Designing a minibinder for an NTF2 family protein

The target is a nuclear transport factor 2 (NTF2) family protein from Seonamhaeicola maritimus, possibly a single domain of it.

Target sequence: MRQHSSIIVNLEKGWDSCKDYMIEDASFEAQGEAFTGVDKVKVYVDAMAGLANATMSGSSYKIHSSAFDEVNNTALFFATFTGTHSGDGGPIPPTNKTTNTHYVYSIKMNEEGMVENMTKIWNSSWAFRELGWMKI

Starting binder, a helical protein of 89 residues: SRKKTKEEKEAFRIVMNNMEFYPPQLAALLVKYEAVGPKLSKEKKRKLIKQALKVARKAYKKKKALGLEGRAEILKILIKFFERELKEV

Co-folded model of the target and the binder:
């Protein structure tokens, strides 16, 4: 039986888990108010590690499909994150609600094969509603 | 290029189905190899495979050092896949 652990792009220990695979100043982009000011992969992965280690339980990530854009040296991953708001660190006290939320990650590499940009496409309002963080 | 064995085709399916356990760079390199590998020159194909091996071996050593044996075994399978691919270039 495979352990139900998450490797959300190796975010479990934040930047220390990722730094060897990316340029130091790798950029991050995502649309959504929750990502205001989050413009570096370091900031994003540290936030996600906090979420995965303290705020969420049962966190897992499953990649469903992938593609590669040769012109832009970019890999795309369609995936699902699953997690339950059982701990501290969310916008409200634990709701014990579970999200199953789709992500697309765009991973752009430079000519040396190091990641230089990560872009996340995500329906945050769906996930927040599932977690009880938003009533709409 | 030569015909792939059933074992080689199965190894490829295994490595593609376990990408969530790889560092993002390694997953991206594997997806790149799948997509563009058949049309790369021998020189570029070797370069890509060697790059992926370097990343995979580093990741394997990290997982072994942390006692994460299951994750290390998954990476070992990926390493063996790329080693075999390198021989066949």
């Amino acid at each position: 039986m495979r352990q139900h652990s998450s490797i959300i792009v190796n975010l479990e220990k934040g930047w220390d888990s990722c730094k060897d695979y990316m340029i130091e100043d790798a950029s991050f982009e995502a649309q959504g108010e929750a990502f205001t000011g989050v413009d570096k992969v370091k900031v994003y992965v540290d936030a996600m590690a906090g979420l995965a280690n303290a705020t969420m339980s049962g966190s897992s990530y499953k990649i469903h499909s992938s593609a590669f854009d040769e012109v832009n040296n970019t890999a795309l991953f369609f995936a699902t994150f699953t997690g339950t708001h059982s701990g501290d660190g969310g916008p409200i006290p634990p709701t014990n609600k579970t999200t199953n939320t789709h992500y697309v990650y765009s991973i752009k590499m430079n000519e040396e094969g190091m990641v230089e940009n990560m872009t996340k496409i995500w329906n945050s309002s769906w996930a927040f509603r599932e977690l009880g963080w938003m009533k709409i | 290029s030569r015909k792939k064995t059933k074992e080689e085709k199965e190894a490829f399916r295994i490595v593609m189905n376990n990408m969530e356990f790889y560092p993002p760079q390694l997953a991206a390199l594997l997806v790149k190899y799948e997509a563009v590998g058949p049309k790369l020159s021998k020189e570029k194909k070797r370069k890509l495979i060697k790059q992926a091996l370097k990343v995979a071996r580093k990741a394997y050593k990290k997982k072994k050092a942390l006692g994460l044996e299951g994750r290390a075994e998954i990476l070992k399978i990926l390493i063996k896949f790329f080693e075999r691919e390198l021989k066949e270039v």

The target's site includes strands bearing I63, F68, F77 and M109, a helix carrying D20 and Y21, and charged K62 and E70. The binder meets it mainly through its second helix and the preceding loop, with further contacts from its third and fourth helices. All structures and outcomes here are computed, and none is a measurement. Every swap is in the binder, and each design is compared with the reference, the best design up to that point.

What happens when the starting binder takes M16I, K62P and R71Y? Computed binding goes down sharply, and no reliable pose emerges. In the reference, binder M16 grazes target S66, binder K62 forms a salt bridge with target D20, and binder R71 rests on target I7. Proline removes the charge and may disrupt the third helix, though any of the swaps could contribute.

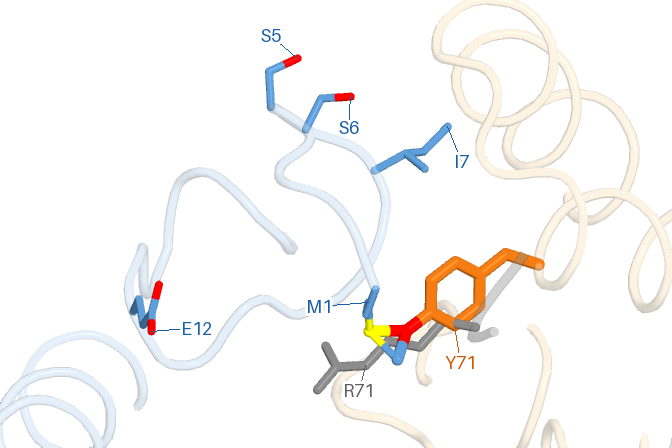
R71Y near target I7 and E12, with the old side chain gray, the new one orange and target residues blue. Throughout, dashed lines are the polar contacts of just the one model drawn; a bond that most other predictions lack is treated as absent in the text.

How does a design with P23K and R71T fare? It is predicted to bind far more weakly, with no dependable placement. Binder P23 ordinarily lies against target Y21, and binder R71 against target I7. Lysine replaces a rigid ring just before the second helix with a flexible, charged chain, which may loosen that turn, but its effect cannot be separated from threonine's.

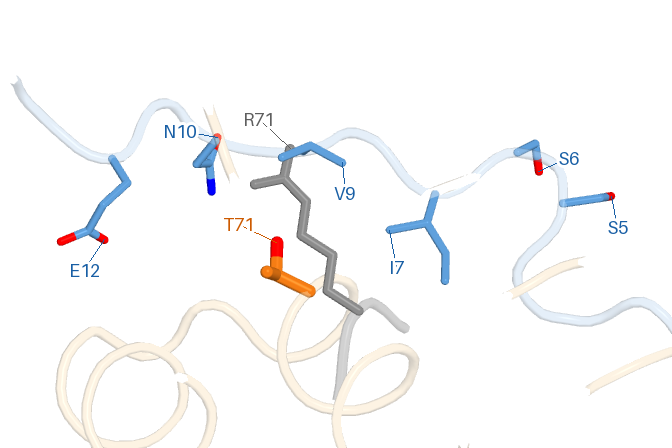
R71T near target I7, V9 and E12.

What does E20W do on its own? It is predicted to strengthen binding. The loop glutamate lay against target K62 and I63, pairing with the lysine's charge. The tryptophan instead meets target V45, Y105 and M118, and the pose shifts: binder M16 reaches target F77, and binder N17 hydrogen-bonds to the backbone of target I63. Burying a large ring among these mostly nonpolar side chains probably outweighs the lost salt bridge. This design becomes the reference.

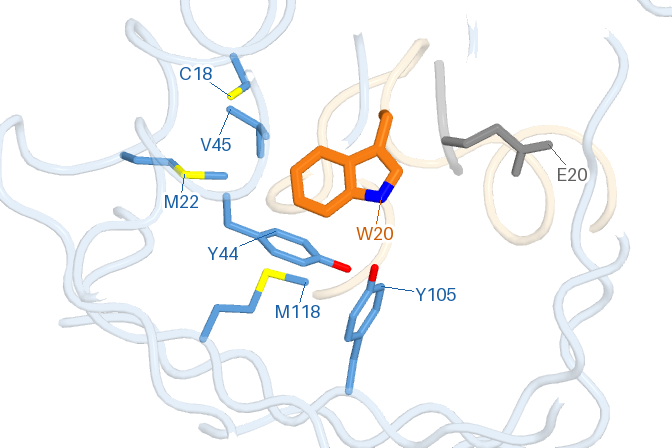
E20W among target V45, Y105 and M118, with the old binder laid onto the new pose.

What comes of R13E, P38K and K58M together? The result is a large predicted loss. Binder positions 13 and 38 make no lasting contact before or after. Methionine at 58 still touches target Y21 but cannot keep the lysine's hydrogen bond to the backbone of target D20. Binder W20 also leaves its partners for target M48, A52 and F81. Either change could matter.

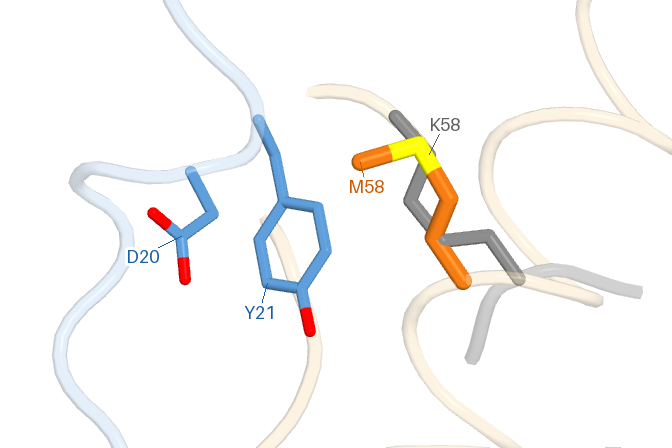
K58M beside target D20 and Y21.

And E10D, V36A and K62E? They are predicted to impair binding severely, leaving the pose uncertain. Shorter side chains replace binder E10, which touches target M1, and binder V36, which touches target E70. Glutamate at binder position 62 would face target D20 with a like charge, a plausible source of repulsion.

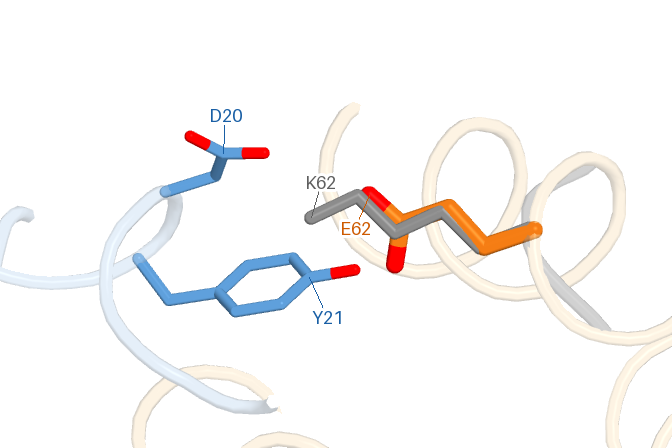
K62E near target D20 and Y21, with the variant laid onto the earlier design's pose.

How do M19A, W20F and K32R affect the design? Computed binding drops steeply, and no trustworthy complex forms. The loop swaps shrink binder M19, which rests on target F77 and Y105, and its neighbor W20, so they may leave nonpolar space unfilled. Binder K32, which lies on target F68 and hydrogen-bonds to target N73, changes too and may share the blame.

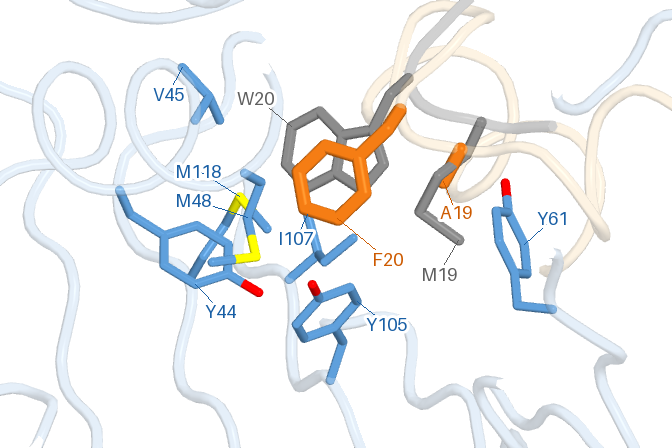
W20F and M19A near target V45, Y105 and M118.

What about M16K with M19L? This design is predicted to bind much more weakly, without a settled pose. Both binder methionines touch target F77, and their backbones hydrogen-bond to target Y61. Lysine would bring charge to a greasy patch, while branched leucine may fit less well than flexible methionine.

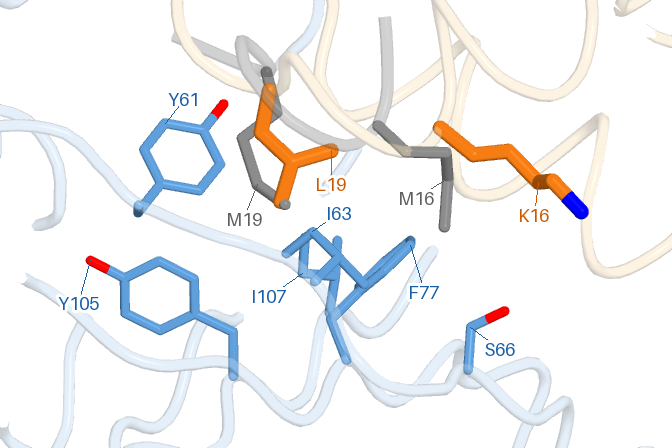
M19L and M16K near target Y61, I63, F77 and Y105.

Where do R13E, G37S and R71K lead? They bring a predicted gain, and all are carried into the new reference. Binder E13, in the first helix, forms a salt bridge with target K62 that arginine could not. Binder position 37 stays without steady contact, and lysine at 71 gives up the arginine's contacts with target V9 and E12. The new bridge is a tempting explanation, but R13E made no such contact in the earlier design, so its value may depend on the accompanying swaps.

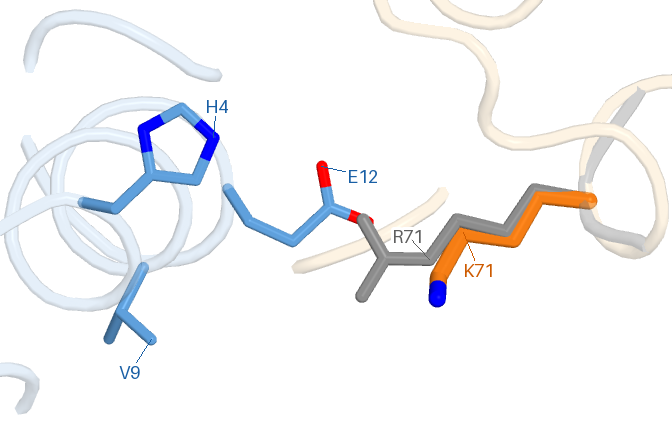
R71K near target H4, V9 and E12.

What follows from Q25K, K63Q and L68F? Computed binding falls a long way, and the binder cannot be placed reliably. Binder Q25, early in the second helix, hydrogen-bonds to the backbone of target G113 between target Y21 and V115, a setting that may suit a neutral amide better than a charge. K63Q also removes a salt bridge partner for target E12, which binder L68 only brushes.

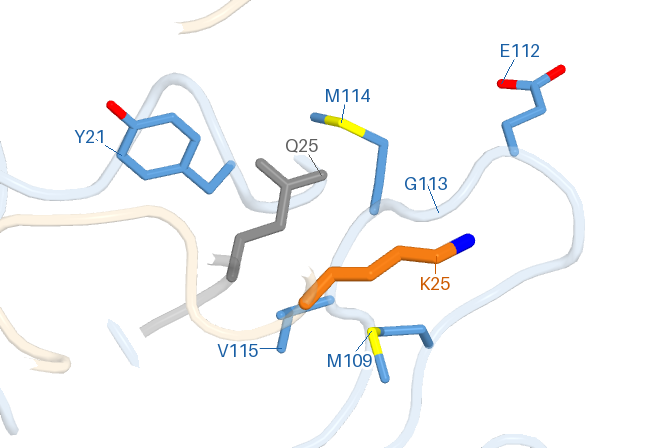
Q25K near target Y21, G113 and V115.

How does Q25K fare alongside M16F and P24I? Again there is a large predicted loss and no credible pose. Phenylalanine may crowd the spot where binder M16 meets target I63 and F77, and isoleucine replaces a helix-starting proline that touches target M22. Q25K is shared with the previous design, which makes it a suspect without isolating it.

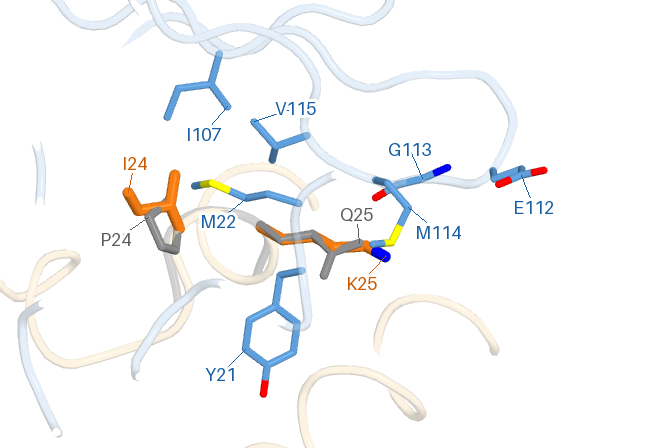
Q25K and P24I near target Y21, M22 and G113.

What is the effect of L29A, V31T and V55A? They are predicted to weaken binding greatly, and the pose becomes unreliable. The alanines trim binder side chains resting on target M109 and Y21, respectively. Threonine puts a hydroxyl where binder V31 nestles among target S66, A67, F68, A75 and F77. Reduced nonpolar packing is the likely common thread.

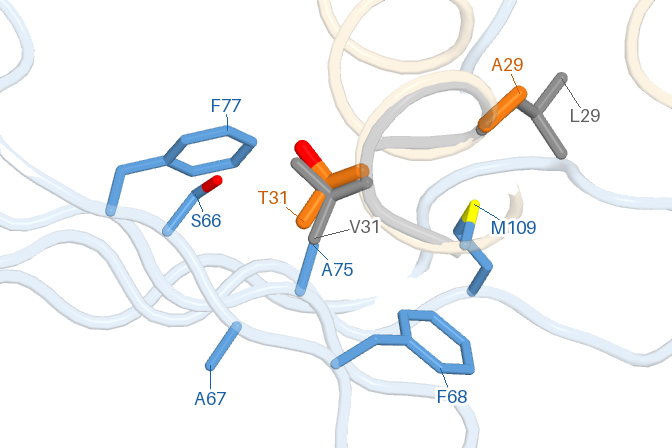
V31T and L29A near target F68, F77 and M109.

What do Q25N and K39R bring? Computed binding goes up, making this the reference. The shorter asparagine lets go of target V115 but keeps the hydrogen bond to the backbone of target G113 and adds one to that of target Y21. Arginine preserves the salt bridge from binder position 39 to target E70, and binder W20 gains target M22. A better-placed amide may explain the gain, though neither swap is tested alone.

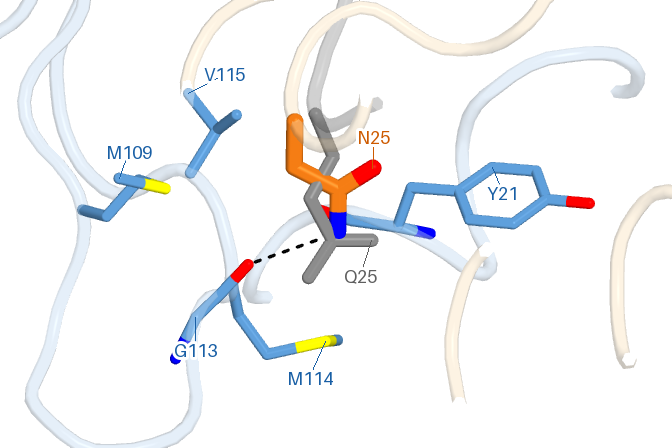
Q25N beside target Y21 and G113.

How does the design respond to I14V, K32R and K58R? It is predicted to bind far more weakly. Binder position 14 has no steady contact either way. Binder R32 trades the hydrogen bond to target N73 for a salt bridge with target E70, while binder R39 loses its own bridge there. Binder R58 adds a bridge to target D20. These new pairings apparently fail to offset the losses, which include binder V31's contact with target A75.

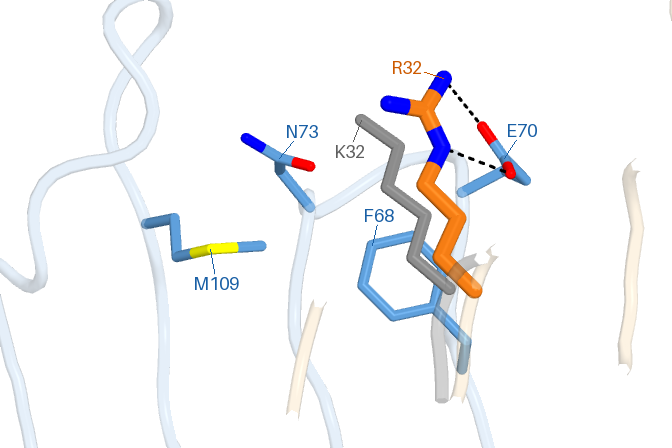
K32R near target F68, E70 and N73.

What does V36I alone do? Computed binding stays about the same, and the reference keeps its valine. Isoleucine retains the contact with target E70 and also reaches target F68. This part of the second helix seems to have room for an extra carbon without rewarding it.

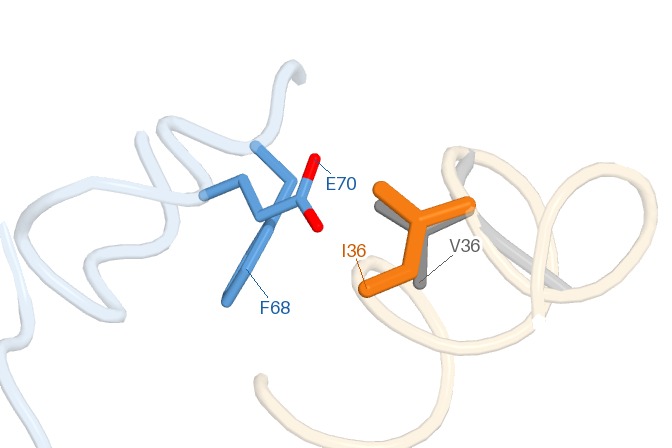
V36I beside target F68 and E70.

What results from I14Y, P23I and N25L? Together they are predicted to impair binding badly. Binder Y14 finds no steady partner, and binder I23 touches target Y21 as proline did. Leucine at 25 spreads onto target M109 and V115 but cannot make the amide's hydrogen bonds, and binder W20 loses target M22 and V45. Added nonpolar contact may be a poor substitute for satisfying the target's backbone here.

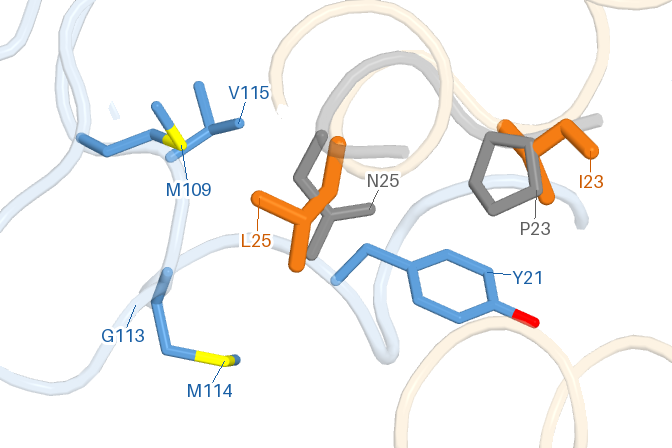
N25L and P23I near target Y21, M109, G113 and V115.

What happens with V31R and A59Y? The predicted loss is large, with no convincing pose. Arginine would push a long, charged chain into binder V31's largely nonpolar seat by target A75 and F77. Tyrosine adds bulk where binder A59 sits against target Y21. Either could obstruct docking.

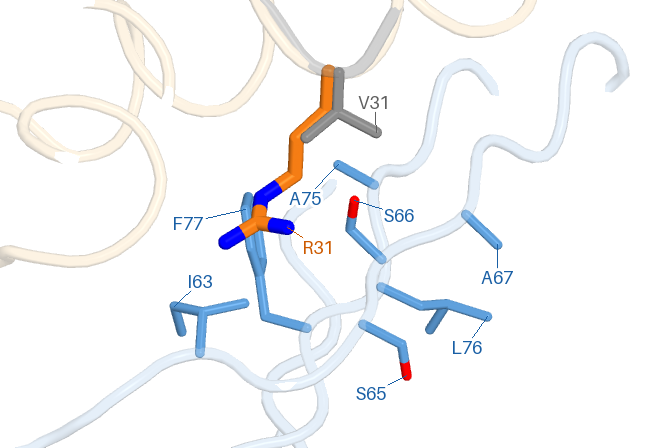
V31R near target S66, A75 and F77, with the variant laid onto the earlier design's pose.

How do E13S and A28L turn out? Computed binding goes down markedly. Serine gives up the salt bridge to target K62. Where binder A28 touched only target M109, leucine also reaches target A75, F77 and I107. Yet binder M16 loses target Y61 and F77, and binder N25 loses its bond to target Y21, so the extra bulk may be displacing neighbors.

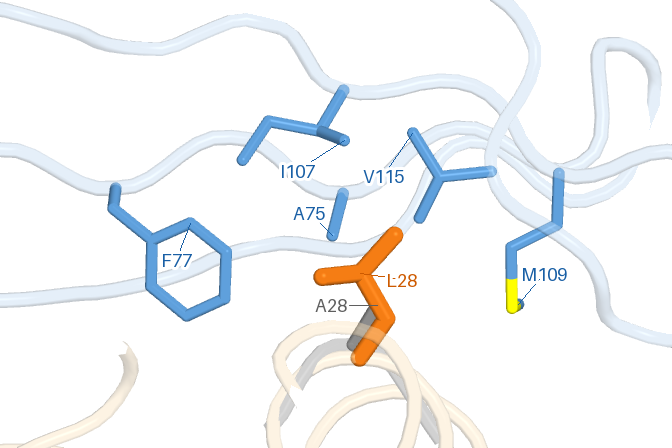
A28L among target A75, F77, I107 and M109.

What about V31I by itself? It is predicted to weaken binding substantially. Isoleucine keeps most of the valine's partners but loses target A75. Binder M16 again parts from target Y61 and F77, and binder N17 from the backbone of target I63. A single added carbon is responsible, suggesting a snug seat whose disturbance spreads to the first helix.

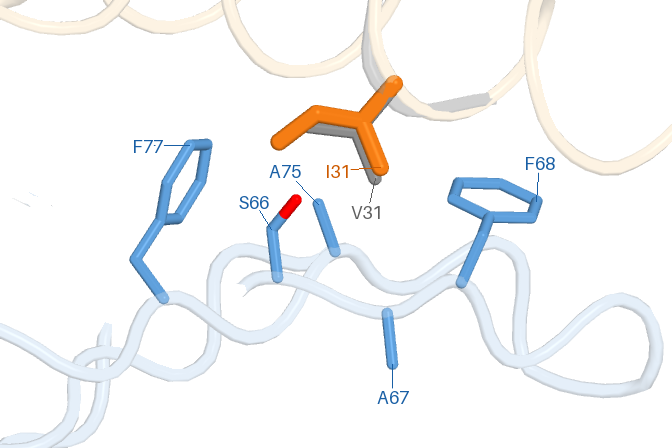
V31I among target S66, A67, F68, A75 and F77.

What do N17D and K32R do together? They give a large predicted loss. Binder D17 keeps its backbone bond to target Y61, but its carboxylate cannot donate a hydrogen bond to the backbone of target I63 as asparagine can. Binder R32 again exchanges target N73 for E70, and binder V31 again loses target A75. K32R accompanies a loss whenever it appears, though always with other swaps.

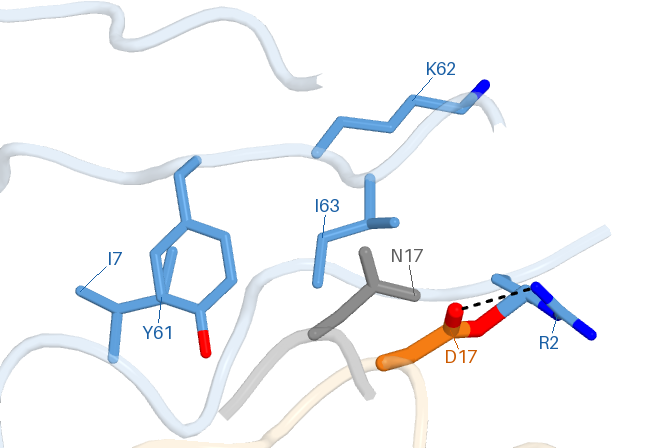
N17D near target Y61, K62 and I63.

The best design overall carries R13E, E20W, Q25N, G37S, K39R and R71K. It is predicted to bind far more tightly than the starting binder, with a confidently modelled interface.

Final sequence: SRKKTKEEKEAFEIVMNNMWFYPPNLAALLVKYEAVSPRLSKEKKRKLIKQALKVARKAYKKKKALGLEGKAEILKILIKFFERELKEV

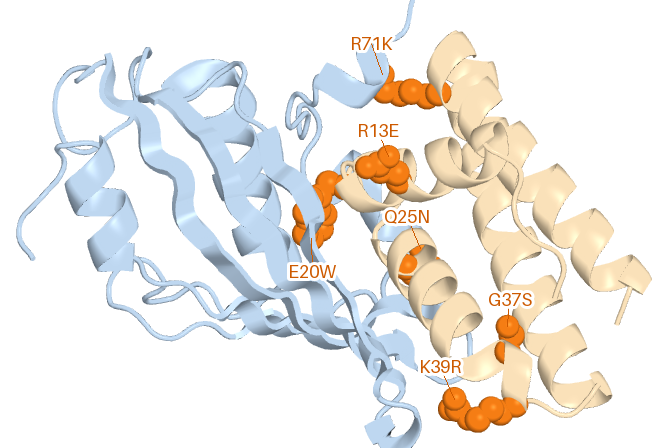
The final complex, with the target pale blue, the binder pale orange and side chains that differ from the start as orange spheres.

What, then, does this target want from a binder? The predictions most clearly favor tryptophan at binder position 20, against target M22, V45, Y105 and M118, and valine at 31, against target F68, A75 and F77. Evidence from combined swaps also favors methionines at binder positions 16 and 19 over target F77, small A28 and nonpolar L29 beside target M109, and P23, V55 and A59 around target Y21.

For polar contacts, the predictions favor neutral amides at binder positions 17 and 25 to bond with the target's backbone, and lysines at 32 and 58 for target N73 and the backbone of target D20. The preferred design also matches charges: binder E13 with target K62, binder R39 with target E70, and binder K62 with target D20.

They argue against extra bulk at binder position 31 and probably 28, charge at 16, 25 or 31, and an acid facing target D20. Added contacts that come at the expense of existing ones repeatedly accompany weaker computed binding.